# Fitting a helical minibinder to a cytochrome c domain

The site on this cytochrome c domain-containing protein from Pseudomonadota posed a mixed chemical problem. It was mostly loop, with hydrophobic side chains scattered among charges and exposed backbone, so a binder had to cover greasy patches without stranding the polar groups beside them.

Target sequence: MKLFARTAFAAALLGSASFAGSIAPSDVQFGESGEIQASLTGVAGDAANGRKLFMNRKKGNCLACHVNTEMSEQTFHGEVGPELDGVADRYETEGLRGILVNSKMMFEGTIMPAFYKDAGYNRTLKKFIGKTILEAQEVEDVLAYLLTLKE

Starting binder, 90 residues: SEEEEKAELLEEVREFFRDLPEAVDRGELDEDESERRLVRLLRKAKRVDRDFGRRTLRQIVEYLDFMVDDEDLPRVFRVLRRARRKVFGQ

The binder's first and third helices made most of the contacts. Each round mutated the best design so far, the parent sequence, and was compared with it. Every structure and outcome here was computed, and nothing was measured.

## Round 1: L to V at position 10, R to A at position 14

With V10 and A14, the binder was predicted to bind much more loosely. Position 10 shifted from target E79 to V80. Binder R14 had packed against V80 and hydrogen-bonded to its backbone, whereas alanine hardly reached it. That lost bond was a plausible cost, though neither mutation was tested alone.

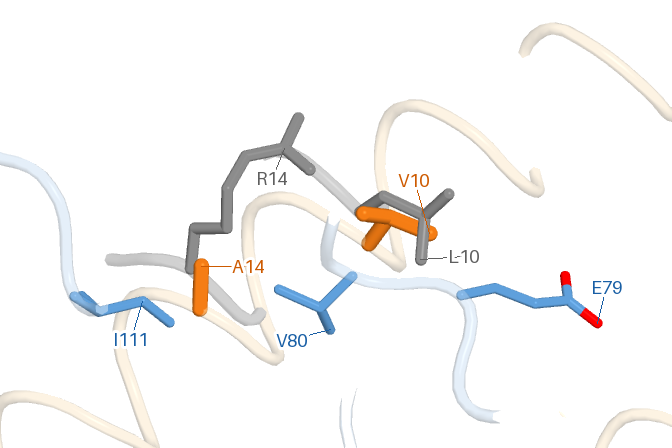
Binder positions 10 (L to V) and 14 (R to A) near target E79, V80 and I111, with old side chains gray, new ones orange and target residues blue. The close-ups each come from a single predicted structure, whose polar contacts are dashed; the discussion ignores those that don't recur across predictions.

## Round 2: P to T at position 21, D to E at position 65

T21 with E65 was a probable improvement and became the parent sequence. Both kept their predecessors' contacts, with target T124 and R57 respectively. The gains lay nearby, where binder V24 engaged target R123 and T124, and binder D25 added a hydrogen bond to T124. Removing proline may have let helix 1 settle against that loop.

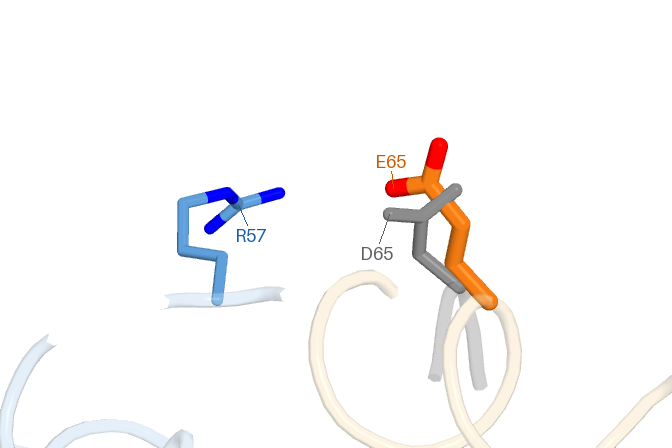
D to E at position 65, beside target R57.

## Round 3: Y to L at position 63, F to Y at position 66

Once L63 and Y66 were in, predicted affinity was far lower. Leucine still touched target C65 but lost the tyrosine's packing and hydrogen bond with I111. Y66 left target N61 and L125 and bonded to the G60 backbone, apparently a poor exchange.

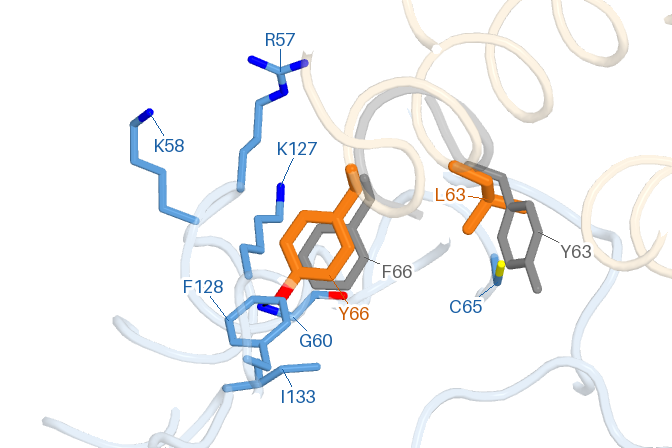
Y to L at position 63 and F to Y at position 66, with target residues including G60, C65 and I133.

## Round 4: F to L at position 17, T to M at position 21, E to A at position 33, F to L at position 77

This set was affinity-neutral in the model, and the parent sequence stayed. L17 kept target I111 but lost V80, while M21 reached I111 as well as T124, perhaps compensating. Binder positions 33 and 77 made no stable target contact before or after.

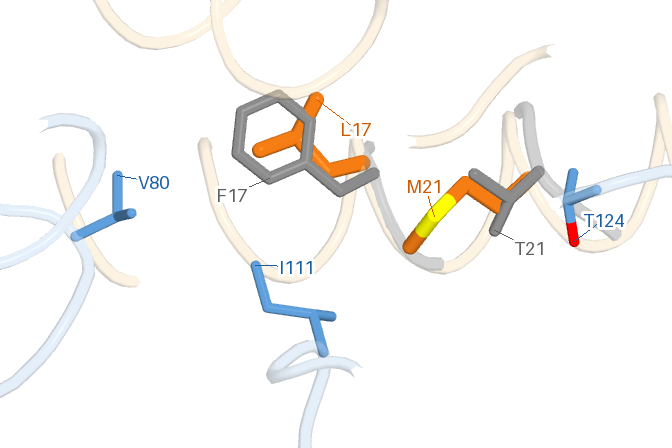
F to L at position 17 and T to M at position 21, near target V80, I111 and T124.

## Round 5: R to I at position 14, V to E at position 24

With I14 and E24, the predicted interaction was badly undermined. Isoleucine packed on target V80 and I111 but could not donate arginine's hydrogen bond. E24 kept its main-chain bond to target R123 and lost valine's packing on T124. Either loss could have mattered.

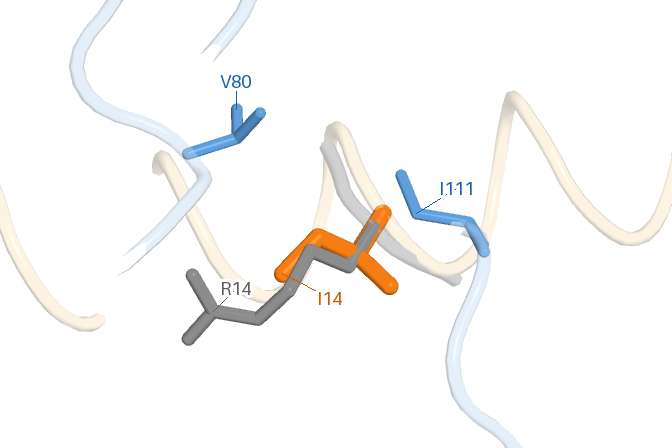
R to I at position 14, near target V80 and I111.

## Round 6: F to W at position 52, R to K at position 58

The W52 and K58 variant was predicted to bind about as well as the parent sequence and was not kept. Tryptophan gained a hydrogen bond to target E79. Lysine, like arginine, packed on target F76, but its charge lay near target R57, possibly offsetting the gain.

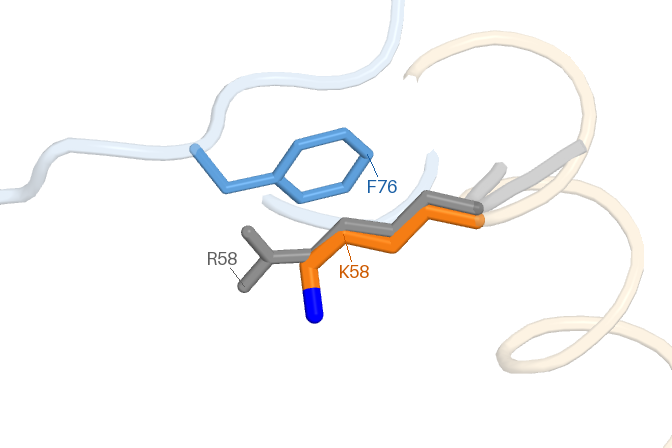
R to K at position 58, beside target F76.

## Round 7: F to L at position 77, R to K at position 81

L77 with K81 was a probable wash and was set aside. Both positions lay in the binder's fourth helix and had no lasting contact with the target, which likely explained the indifference.

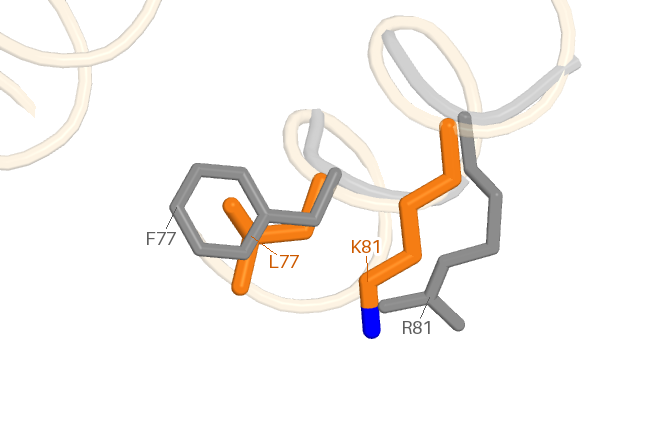
F to L at position 77 and R to K at position 81, with no target residue close enough to draw.

## Round 8: Q to A at position 59, E to V at position 62, F to M at position 66, E to R at position 71

These mutations left expected affinity far lower. Alanine lost the glutamine's hydrogen bonds to the backbone of target E79 and V80. V62 gave up a salt bridge with target R57, and M66 lost the ring's contacts with N61, L125 and I133. R71 turned a salt bridge with target K126 into a like-charge encounter. The blame could not be apportioned.

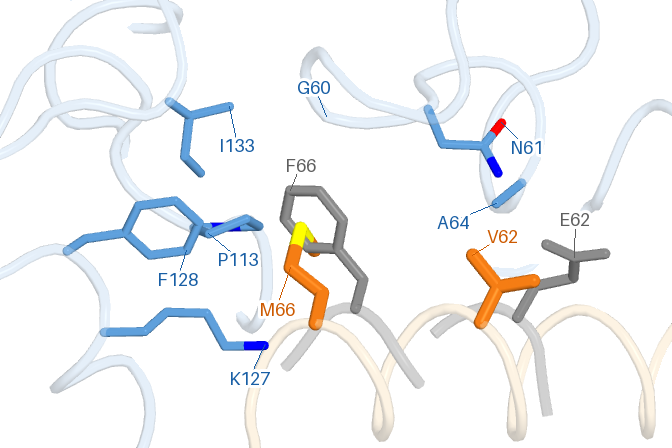
E to V at position 62 and F to M at position 66, with target residues including N61, A64 and P113.

## Round 9: V to D at position 24, D to Q at position 72

D24 with Q72 was an affinity-reducing change in the model. Aspartate, like glutamate earlier, lost the packing on target T124, suggesting that this spot preferred a nonpolar side chain. Neutral Q72 also forfeited a salt bridge with target R123.

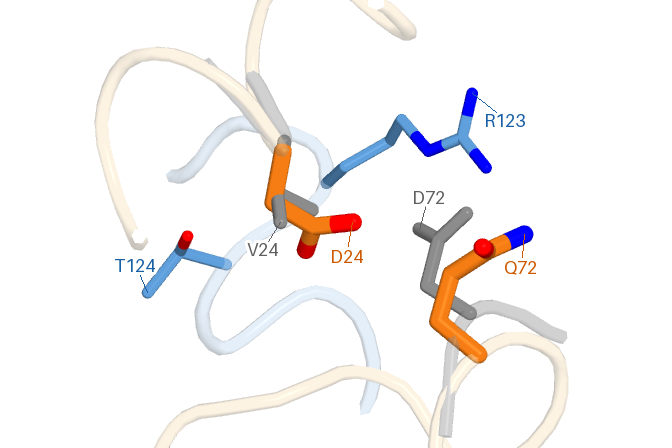
V to D at position 24 and D to Q at position 72, near target R123 and T124.

## Round 10: V to M at position 13, R to K at position 55, M to L at position 67, D to Q at position 69

This combination severely weakened the predicted interaction. M13 and K55 preserved contacts with target V80 and E79. L67, however, lost methionine's hold on target P113 and L125, and Q69 lost the hydrogen bonds to the K126 and K127 backbone. The damage seemed concentrated where helix 3 ended.

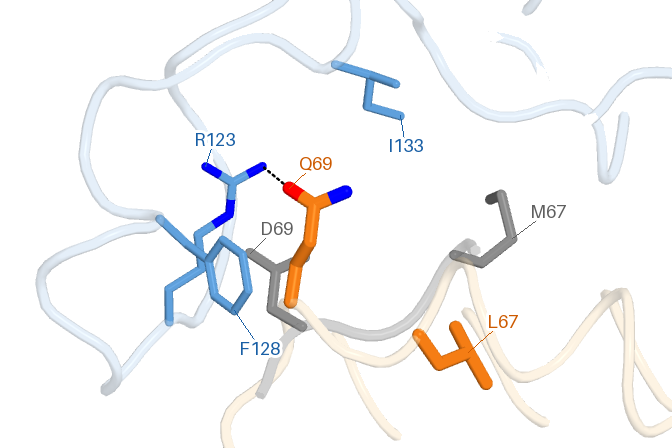
M to L at position 67 and D to Q at position 69, near target R123, F128 and I133, with the old binder laid onto the new pose.

## Round 11: L to Y at position 10, R to F at position 58, M to L at position 67, E to D at position 71

This variant was predicted to bind more loosely. Y10 added a hydrogen bond to target E79, F58 kept F76, and D71 kept the K126 salt bridge. L67 held target L125 this time but again missed P113, hinting that methionine's reach mattered.

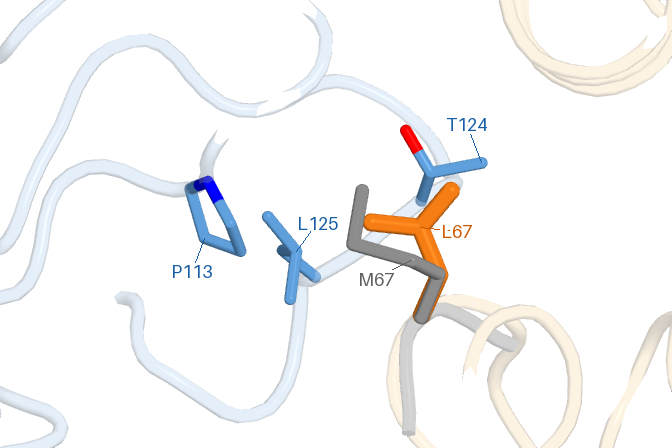
M to L at position 67, near target P113, T124 and L125.

## Round 12: R to H at position 55, Y to D at position 63

H55 with D63 was a probable impairment, and a large one. No reliable pose emerged, so new contacts could not be read. Histidine was unlikely to preserve arginine's salt bridge with target E79, and aspartate put a charge where a ring had covered target C65 and I111.

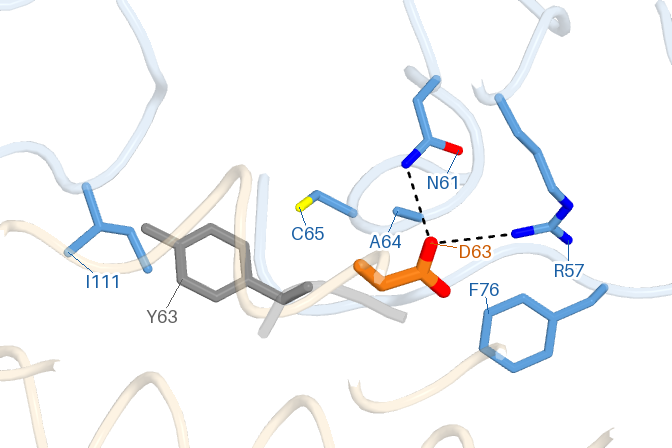
Y to D at position 63, with target residues including A64, C65 and I111.

## Round 13: R to K at position 58, Q to N at position 59, E to Y at position 62, V to M at position 68

With these mutations, predicted affinity was higher, and the variant became the parent sequence. K58 stayed on target F76. The shorter N59 kept the backbone bonds to target E79 and V80 while adding one to A64. Y62 traded the salt bridge with target R57 for packing on R57, A64 and F76, and M68 reached T124, which valine had not. Together they seemed to outweigh binder D69's lost backbone bonds, though none could be credited alone.

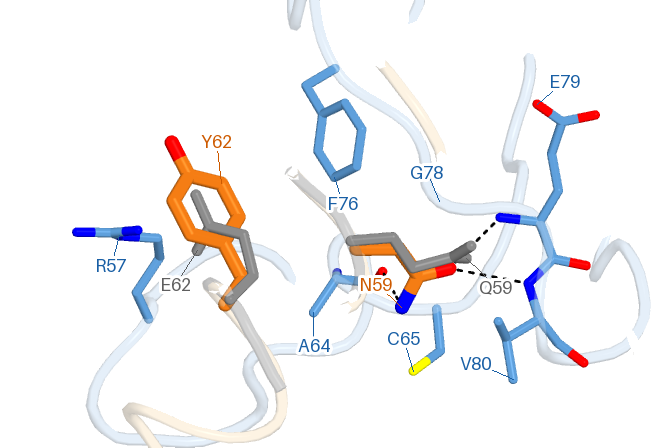
Q to N at position 59 and E to Y at position 62, with target residues including R57, A64, F76 and V80.

## Round 14: R to V at position 18, F to I at position 66

V18 with I66 was strongly affinity-reducing in the model, which found no trustworthy pose. Binder R18 had hydrogen-bonded to the backbone of target G109, as valine's side chain could not. F66 had lain among target K58, N61, L125 and I133, a space that branched isoleucine probably filled poorly.

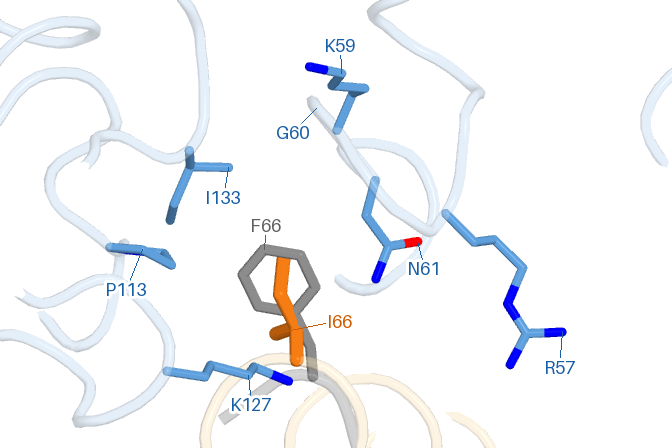
F to I at position 66, with target residues including N61, P113 and I133.

## Round 15: V to I at position 13, F to L at position 17

I13 and L17 left the predicted interaction essentially undisturbed and were not carried forward. Isoleucine kept target V80, and leucine again held I111 while releasing V80. This hydrophobic patch appeared to tolerate modest changes in shape.

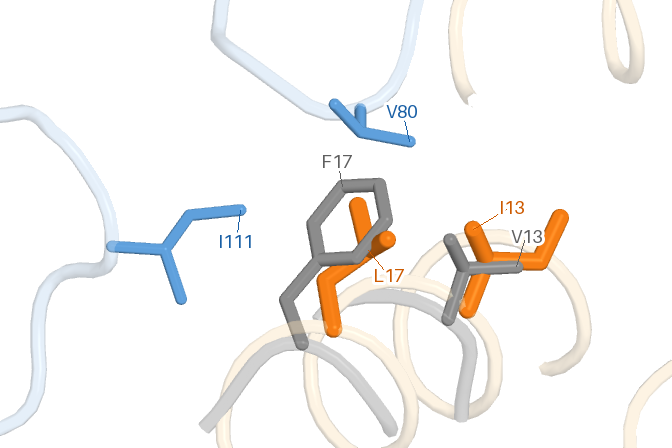
V to I at position 13 and F to L at position 17, near target V80 and I111.

## Round 16: F to N at position 52, F to L at position 66

With N52 and L66, the binder was expected to bind much more loosely. Asparagine lost the packing on target E79. Leucine kept target I133 and found F128 but left K58, N61 and L125, suggesting that hydrophobicity alone could not replace the ring.

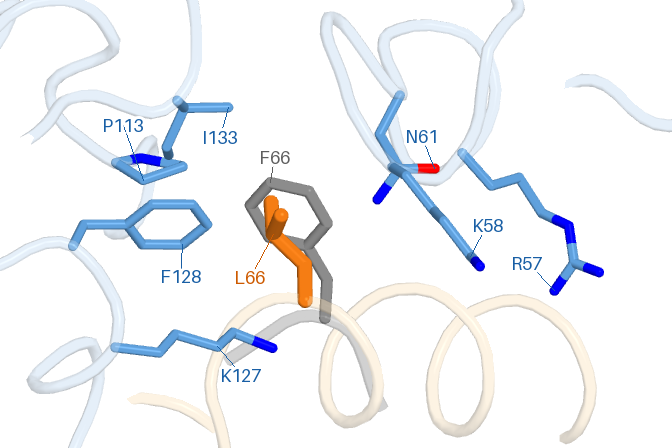
F to L at position 66, with target residues including N61, F128 and I133.

## Round 17: V to A at position 13, Y to V at position 63, E to D at position 65, F to Y at position 66

This set was probably a severe impairment. A13 scarcely reached target V80, and V63 lost I111 and only grazed C65. D65 kept the salt bridge with target R57. Y66 bonded to the target's K59 backbone but lost I133. The smaller side chains likely left the interface underpacked.

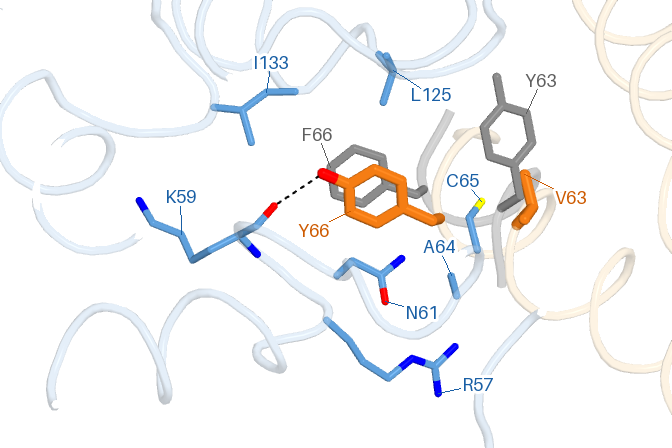
Y to V at position 63 and F to Y at position 66, with target residues including K59, C65 and I133.

## Round 18: F to P at position 17, D to T at position 25, M to I at position 68, E to Y at position 71

Once these were in, predicted affinity was far lower, with no dependable pose. Proline may have distorted helix 1. The other mutations replaced residues that had gripped the target's N122 to K126 loop, including E71, whose salt bridges tyrosine could not make.

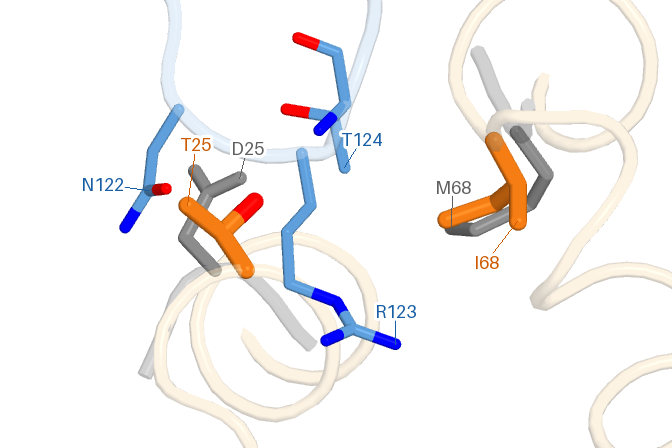
D to T at position 25 and M to I at position 68, near target N122, R123 and T124, with the variant laid onto the earlier design's pose.

## The final design and what the target favored

The best design came from round 13 and carried T21, K58, N59, Y62, E65 and M68. It was predicted to bind far better than the start, with a confidently modelled interface.

Final binder: SEEEEKAELLEEVREFFRDLTEAVDRGELDEDESERRLVRLLRKAKRVDRDFGRRTLKNIVYYLEFMMDDEDLPRVFRVLRRARRKVFGQ

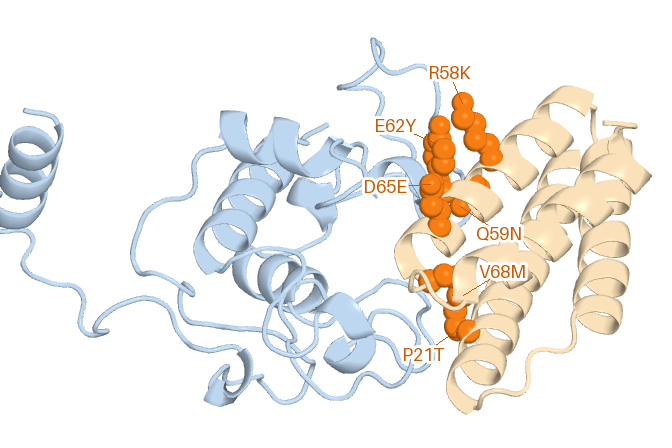
The final complex, with the target pale blue, the binder pale orange and side chains that differ from the start as orange spheres.

The predictions favored an aromatic center on the binder: Y63 against target C65 and I111, F66 against N61, L125 and I133, and Y62 over R57, A64 and F76. Every variant that replaced Y63 or F66 fared far worse, although always alongside other mutations. Nearby, the models preferred methionine to leucine at position 67.

Around that center, they favored side chains that hydrogen-bonded to the target's backbone, namely R14, R18, D25 and N59. Charges were complementary, with binder R55 facing target E79, E65 facing R57, and E71 and D72 facing the basic R123 and K126 loop. Binder T21, V24 and M68 covered target T124, while positions 13 and 17 accepted similar hydrophobic residues.

The predictions argued against shrinking the central rings, stripping out backbone-binding side chains, and placing an acid at position 24, a positive charge at 71 or proline within helix 1.